Interviewer: The target is ribosome maturation factor RimM from Thermoanaerobacter sp.: MADYYNVGKVTSAHGIKGEVKVYPLTNVPERFYDLEYVWIFDDQQRPHKYDIEYVKIISKGVCVKLKGIDTRGDAEKLKGAFLKVDSQNALELEENEYFIKDLVGMKVYTEEGSFLGTLVEVLKTGANDVYVIKTEEREILIPAIKEVVKKVDVDNKVMVVHLLEGL

The starting design is a 64-residue minibinder: DNRSYFLYFPSKSKREKDFMVRVFKEYDPNVEYEVYENGVSATFYDKEVAVKILEKIMEYAGYR

Structure prediction before any mutation:
């Protein structure tokens, strides 16, 4: 079966014409402008394809109009649903753009090559994300900024970070 | 659980580092922290607090 990737979660209906508010699950909400369609799985885990009519970026997410979802009632039925893309519609990732499923489980090393721990959680904020790294003794929280995250190798599940002495 | 959460933020700016220490102490007057030439680290015992502190620091540094 083709791989499907979560790009957002429907949080509410918007207006009366079938628009939905979507919480983005990618680091770059503007990527929604590049999507022509998304998948939504039903209760039986069957994929249903929905063409995107238009997208609007708003302060706390994305407003999406799906073809065939034309009323508030239609939109309300989608509350809680995940919007997914397939491999054919998975656009090339921009530099430093990663899906959460690709990050969780990464082995994290310092620039000097020392094993730091395993990335276990990505936490959303009003700014950049925070990565949670589990070690034997404690959890380390780092900002997902280029000054700290130096390399992300999705294929090998390896991340390299910049940390200073005393860590 | 009494898990600890170690946070780290890079900065070469004395002004930014002073801000960070001030924020740490607002949340925990007894915070254990270190100031380095190129960054600051601190230990907290509440994940939500540590994440909120990192958010405030990123906003101050202009990451939004």
């Amino acid at each position: 079966m083709a791989d499907y990737y979560n790009v957002g979660k429907v949080t509410s209906a918007h207006g009366i014409k079938g628009e939905v508010k979507v919480y983005p699950l990618t680091n770059v909400p503007e990527r929604f402008y590049d999507l022509e369609y998304v998948w939504i799985f039903d209760d039986q885990q069957r994929p249903h394809k929905y063409d995107i009519e238009y997208v609007k970026i708003i302060s706390k997410g994305v407003c999406v109009k799906l073809k065939g979802i034309d009323t508030r009632g239609d939109a309300e039925k989608l509350k809680g649903a995940f919007l997914k893309v397939d491999s054919q519609n998975a656009l090339e990732l921009e530099e430093n753009e990663y899906f959460i499923k690709d990050l969780v489980g990464m082995k994290v090393y310092t620039e000097e090559g020392s094993f730091l721990g395993t990335l276990v959680e990505v936490l959303k904020t009003g700014a950049n994300d925070v990565y949670v790294i589990k070690t034997e003794e404690r959890e380390i929280l780092i900002p997902a900024i280029k000054e700290v995250v130096k390399k992300v190798d999705v294929d090998n599940k390896v991340m390299v970070v910049h940390l200073l002495e005393g860590l | 659980d009494n898990r600890s959460y170690f946070l780290y933020f890079p900065s070469k700016s004395k002004r930014e580092k002073d801000f960070m220490v001030r924020v740490f102490k607002e949340y925990d007057p007894n915070v254990e922290y270190e100031v380095y030439e190129n960054g600051v680290s601190a230990t907290f015992y509440d994940k939500e607090v540590a994440v909120k502190i990192l958010e405030k620091i990123m906003e101050y540094a202009g990451y939004r």

How does it sit?

Designer: Its first strand pairs with the target's strand at E139 and L141, while its second helix covers target V130 and L141. Residues numbered above 100 are always the target's, and mutations are always the binder's. All structures and binding effects here are computed predictions, not laboratory measurements.

Interviewer: What does R64Q do? The terminal arginine only grazes G126 and A127.

Designer: Predicted binding is unchanged. Glutamine rests against A127, but the starting design remains the parent sequence.

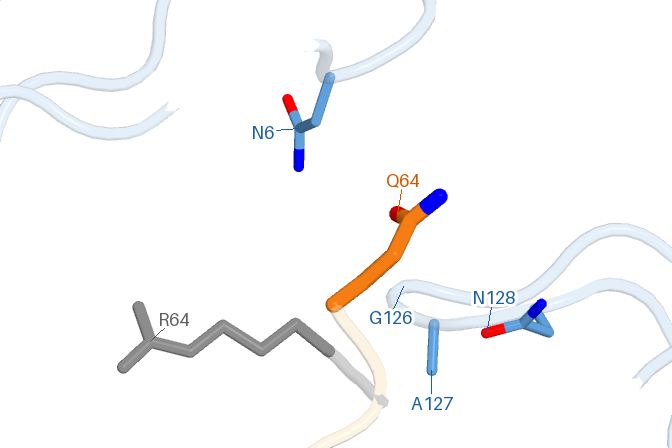
R64Q near target G126 and A127, with the old side chain gray, the new one orange and target residues blue. Dashes in these pictures mark polar contacts in a single prediction; the discussion ignores those that don't recur across predictions.

Interviewer: And L54R, replacing the second helix's leucine against V130 and L141?

Designer: It is predicted to bind far worse, with no reliable placement on the target. Burying a charge against those hydrophobic side chains is probably costly.

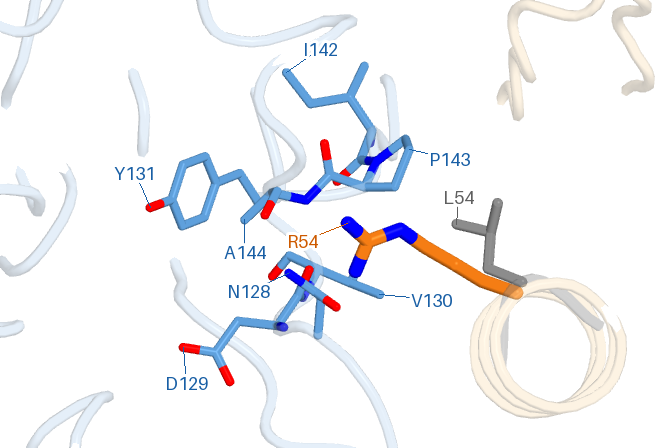
L54R with target V130, I142 and P143.

Interviewer: R64Y puts a ring at the loosely held terminus.

Designer: That variant is predicted to bind worse. Tyrosine only skims G126, A127 and N128, which doesn't explain the decline.

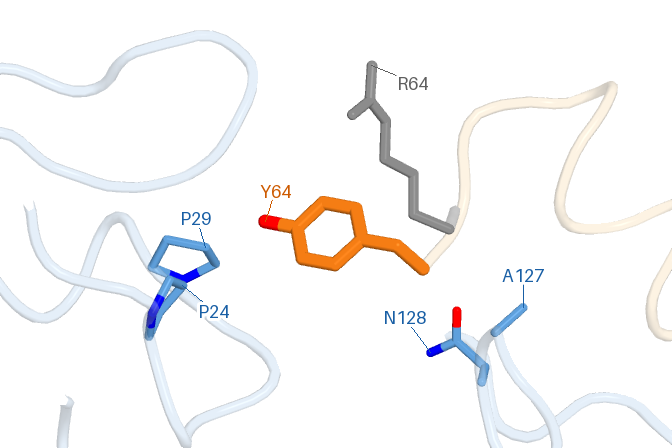
R64Y with target A127 and N128.

Interviewer: What about V51I? This helix valine lightly touches L123, T125, V130 and L141.

Designer: The prediction is worse binding. Isoleucine presses on L123 and M58 gains contacts, but Y8 loses its backbone hydrogen bond to L141, and F9 leaves P143 and I145. The extra bulk may shift the binder.

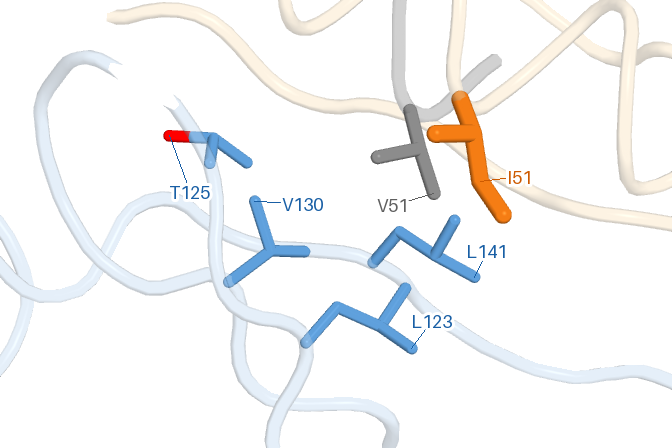
V51I among target L123, T125, V130 and L141.

Interviewer: Take L7Q/G39Q/L54I/R64D. Besides L54's packing, the old residues only brush the target: L7 at L141, G39 at L164, R64 at G126 and A127.

Designer: Together they are predicted to bind far worse, and no dependable pose emerges. Changing L54 is a suspect, but the four effects can't be separated.

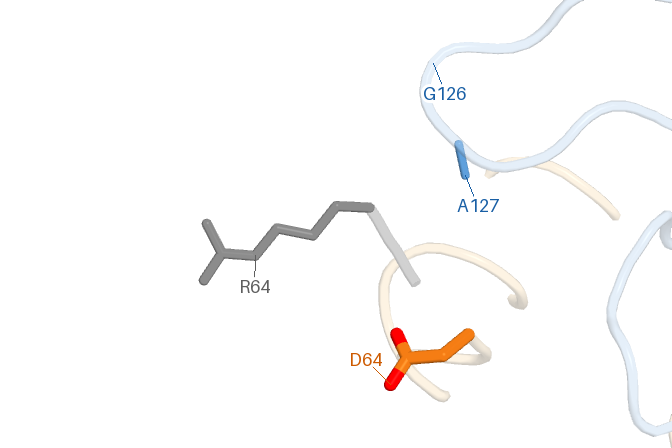
R64D with target G126 and A127.

Interviewer: Y36L replaces a second-strand tyrosine lying against L164.

Designer: It is predicted to bind about as well. Leucine makes no lasting target contact, so the ring's packing seems dispensable. The parent sequence stays.

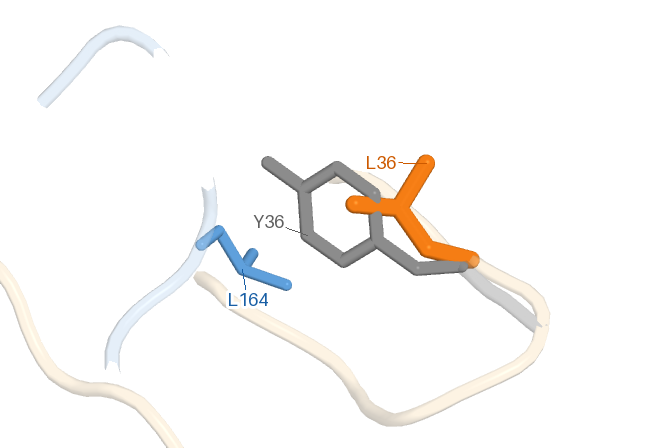
Y36L beside target L164.

Interviewer: How about Y36H/K47H/L54W/R64K? That alters the L164 contact, K47's salt bridge to E121, the packed leucine and the terminus.

Designer: This combination is predicted to bind far worse and finds no convincing pose. Tryptophan may be too large for position 54, though it isn't tested alone.

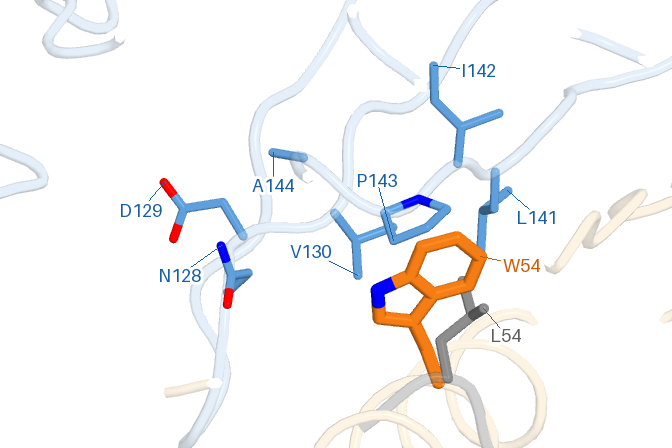
L54W with target V130, L141 and P143.

Interviewer: E55R reverses a helix charge. The glutamate lies on T125 and hydrogen-bonds to G126's backbone.

Designer: Worse binding is predicted. Arginine bonds to K124's backbone instead. Despite gains elsewhere, F9 loses P143 and I145, and M58 loses A127, so glutamate may help position the binder.

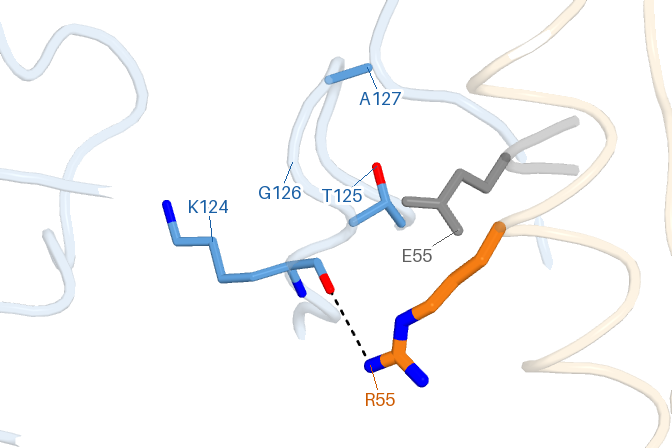
E55R along target K124 to A127.

Interviewer: And Y8I? This first-strand tyrosine touches L163, L164 and L167, and its backbone bonds to L141.

Designer: It is predicted to bind better and becomes the parent sequence. Isoleucine keeps the backbone bond and nestles among I140, L164 and L167, although F9 loses I145. A compact, beta-branched side chain probably suits both the strand and this hydrophobic patch.

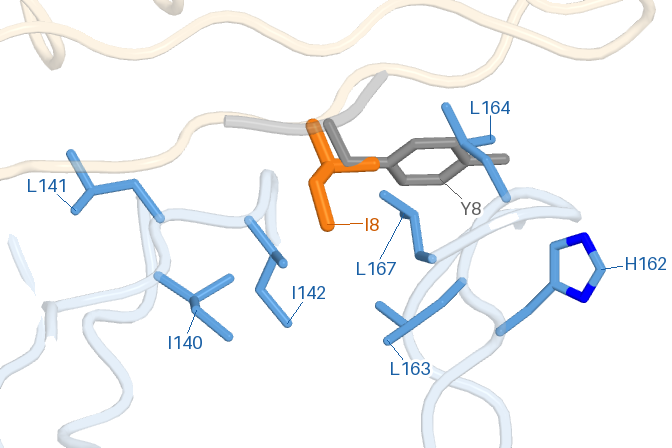
Y8I among target I140, L163, L164 and L167.

Interviewer: N38D changes a loop asparagine resting on L164.

Designer: This variant is predicted to bind better, so it carries forward. Aspartate keeps L164, contacts E165 and hydrogen-bonds to its backbone. That bond apparently outweighs having two negative charges close together.

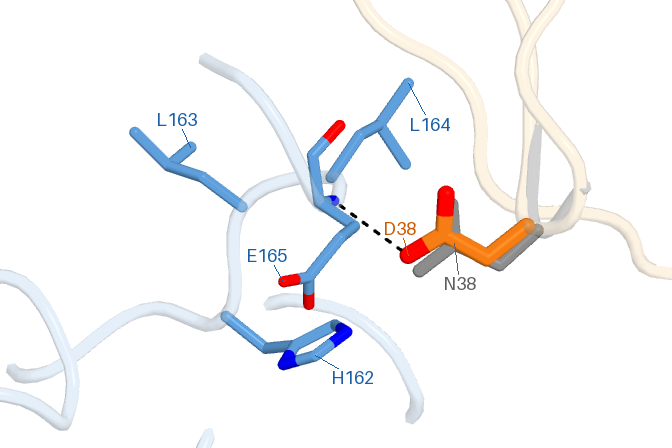
N38D beside target L164 and E165.

Interviewer: What of F6L/F9M/Y36K/E59I? F6 touches R138, I140 and L167, F9 touches P143, Y36 now touches L164 and L167, and E59 grazes A127.

Designer: The set is predicted to bind better and makes the new parent sequence. L6 keeps R138, I140 and the strand pairing, M9 keeps P143, and I59 stays peripheral. K36 holds L164 and bonds to E165's backbone, while I8 gains L163. No single mutation can take the credit.

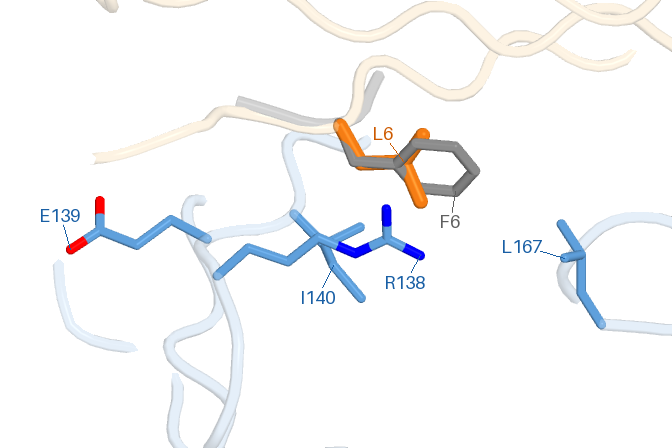
F6L with target R138, I140 and L167.

Interviewer: Consider L6I/K36Y/K47P/Y63R. It changes those L6 and K36 contacts, the E121 salt bridge, and a tyrosine that lies on I145 and bonds to E147.

Designer: It is predicted to bind far worse. R63 forms a salt bridge with E147 and Y36 reaches G166 and L167, but the side-chain contacts to I140, E121 and I145 from these positions go, as does position 36's hydrogen bond. Proline might also disturb the helix. The blame can't be divided.

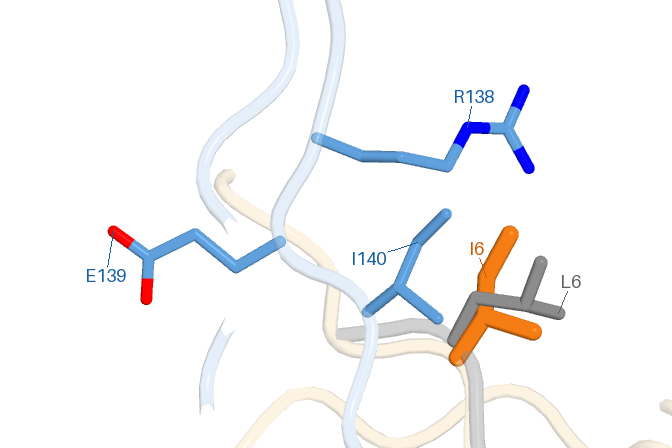
L6I beside target R138 and I140.

Interviewer: V51T adds a hydroxyl where valine now meets L123.

Designer: Predicted binding holds level, and the parent sequence stays. Threonine keeps L123, and K47 also reaches it. Given the isoleucine result, size may matter more than polarity here.

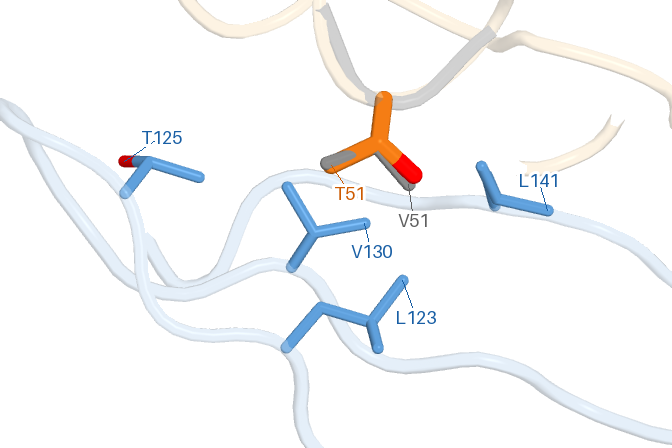
V51T with target L123 and V130.

Interviewer: I8V trims the side chain among I140, L163, L164 and L167.

Designer: It is predicted to bind much the same, and isn't adopted. Valine keeps L164, L167 and the backbone bond, suggesting that reaching I140 and L163 is optional.

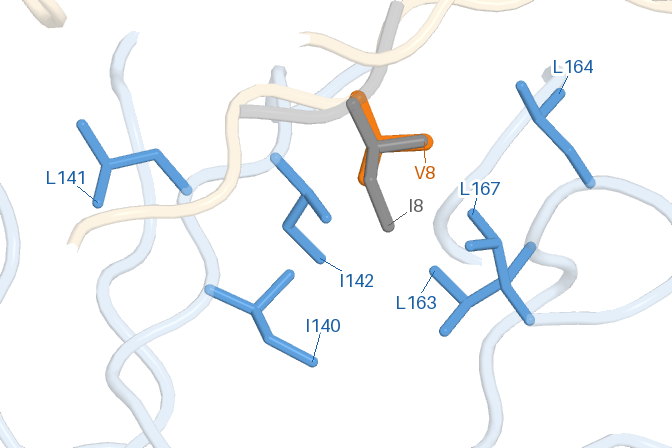
I8V with target I140, L164 and L167.

Interviewer: And L6F/K36N/D38W/Y63S? L6 lies on R138 and I140, K36 and D38 bond to E165, and Y63 holds I145 and E147.

Designer: That one is predicted to bind worse. F6 keeps leucine's contacts and W38 lies on H162 and L164, but both bonds to E165 vanish and S63 makes no stable contact. Those losses may contribute, though none is isolated.

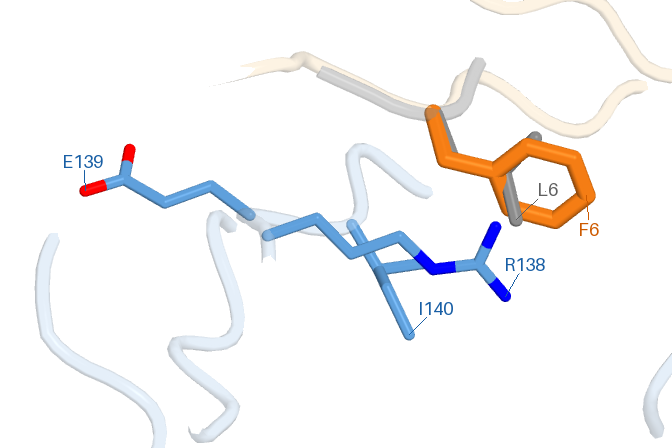
L6F with target R138 and I140.

Interviewer: K36E flips the charge of the residue touching L164 and bonding to E165.

Designer: No real change in binding is predicted, so lysine stays. Glutamate merely brushes E165, implying that lysine's hydrogen bond isn't essential.

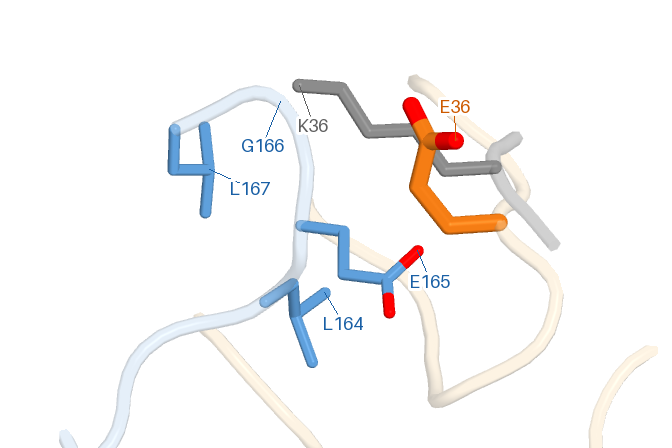
K36E near target L164 and E165.

Interviewer: Y63H shrinks the loop ring that meets I145 and E147.

Designer: It is predicted to bind similarly, leaving the parent sequence in place. Histidine keeps I145 but drops the E147 bond, so the packing may be what counts.

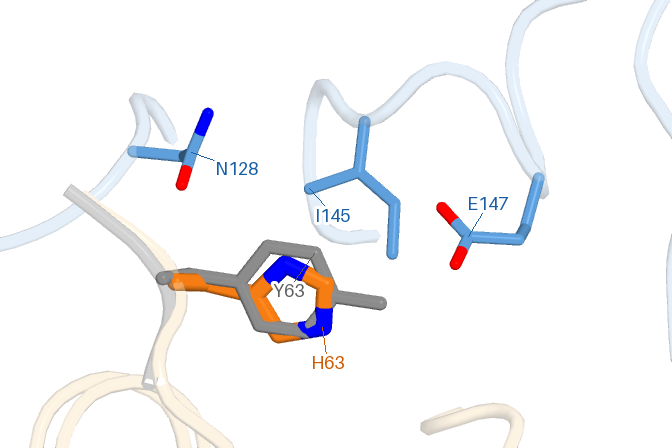
Y63H with target I145 and E147.

Interviewer: What about L6P? Leucine's backbone pairs with E139 and L141.

Designer: The variant is predicted to bind worse. Proline still touches R138 and I140 and bonds to L141, but the E139 backbone bond disappears. Its missing amide hydrogen is the likely cause.

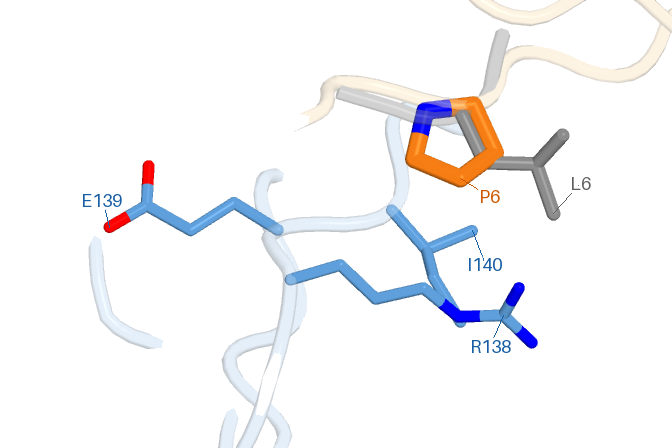
L6P along target R138, E139 and I140.

Interviewer: And M9F/K36L/D38N/V51I? M9 rests on P143, V51 on L123, and K36 and D38 engage L164 and E165.

Designer: Far worse binding is predicted. F9, L36 and I51 still pack, but N38 barely reaches L164 and both E165 bonds go. Undoing N38D and adding V51I are plausible causes, judging by their earlier individual results.

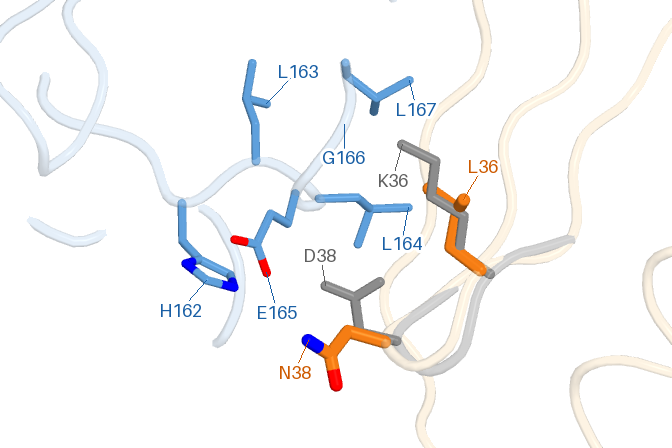
K36L/D38N beside target L164 and E165.

Interviewer: Which design comes out best?

Designer: The one carrying F6L/Y8I/F9M/Y36K/N38D/E59I, which is predicted to bind far better than the start, with a confidently modelled interface: DNRSYLLIMPSKSKREKDFMVRVFKEYDPNVEYEVKEDGVSATFYDKEVAVKILEKIMIYAGYR

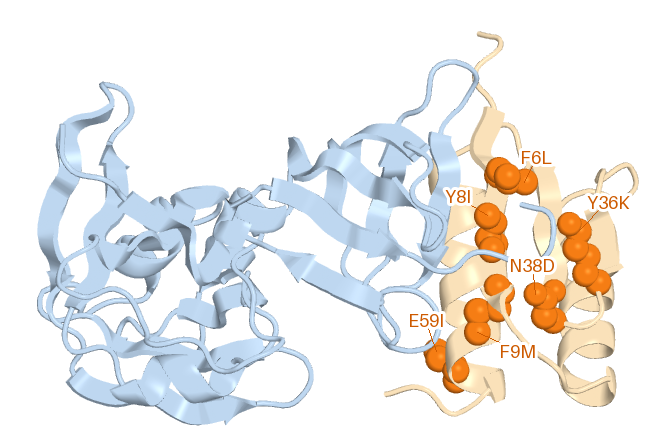
The final complex, with the target pale blue, the binder pale orange and changed side chains as orange spheres.

Interviewer: So what does this target want?

Designer: The predictions favor backbone pairing from binder positions 4, 6 and 8 to target E139 and L141, with isoleucine or valine at 8 against L164 and L167. They favor aspartate at 38 for E165's backbone and, on the helix, a valine-sized residue at 51, leucine at 54 over V130 and L141, and glutamate at 55 by G126. Tyrosine or histidine at 63 covers I145, and position 36 is tolerant. They disfavor proline at 6, extra bulk at 51, arginine at 54 or 55, and tyrosine at 64.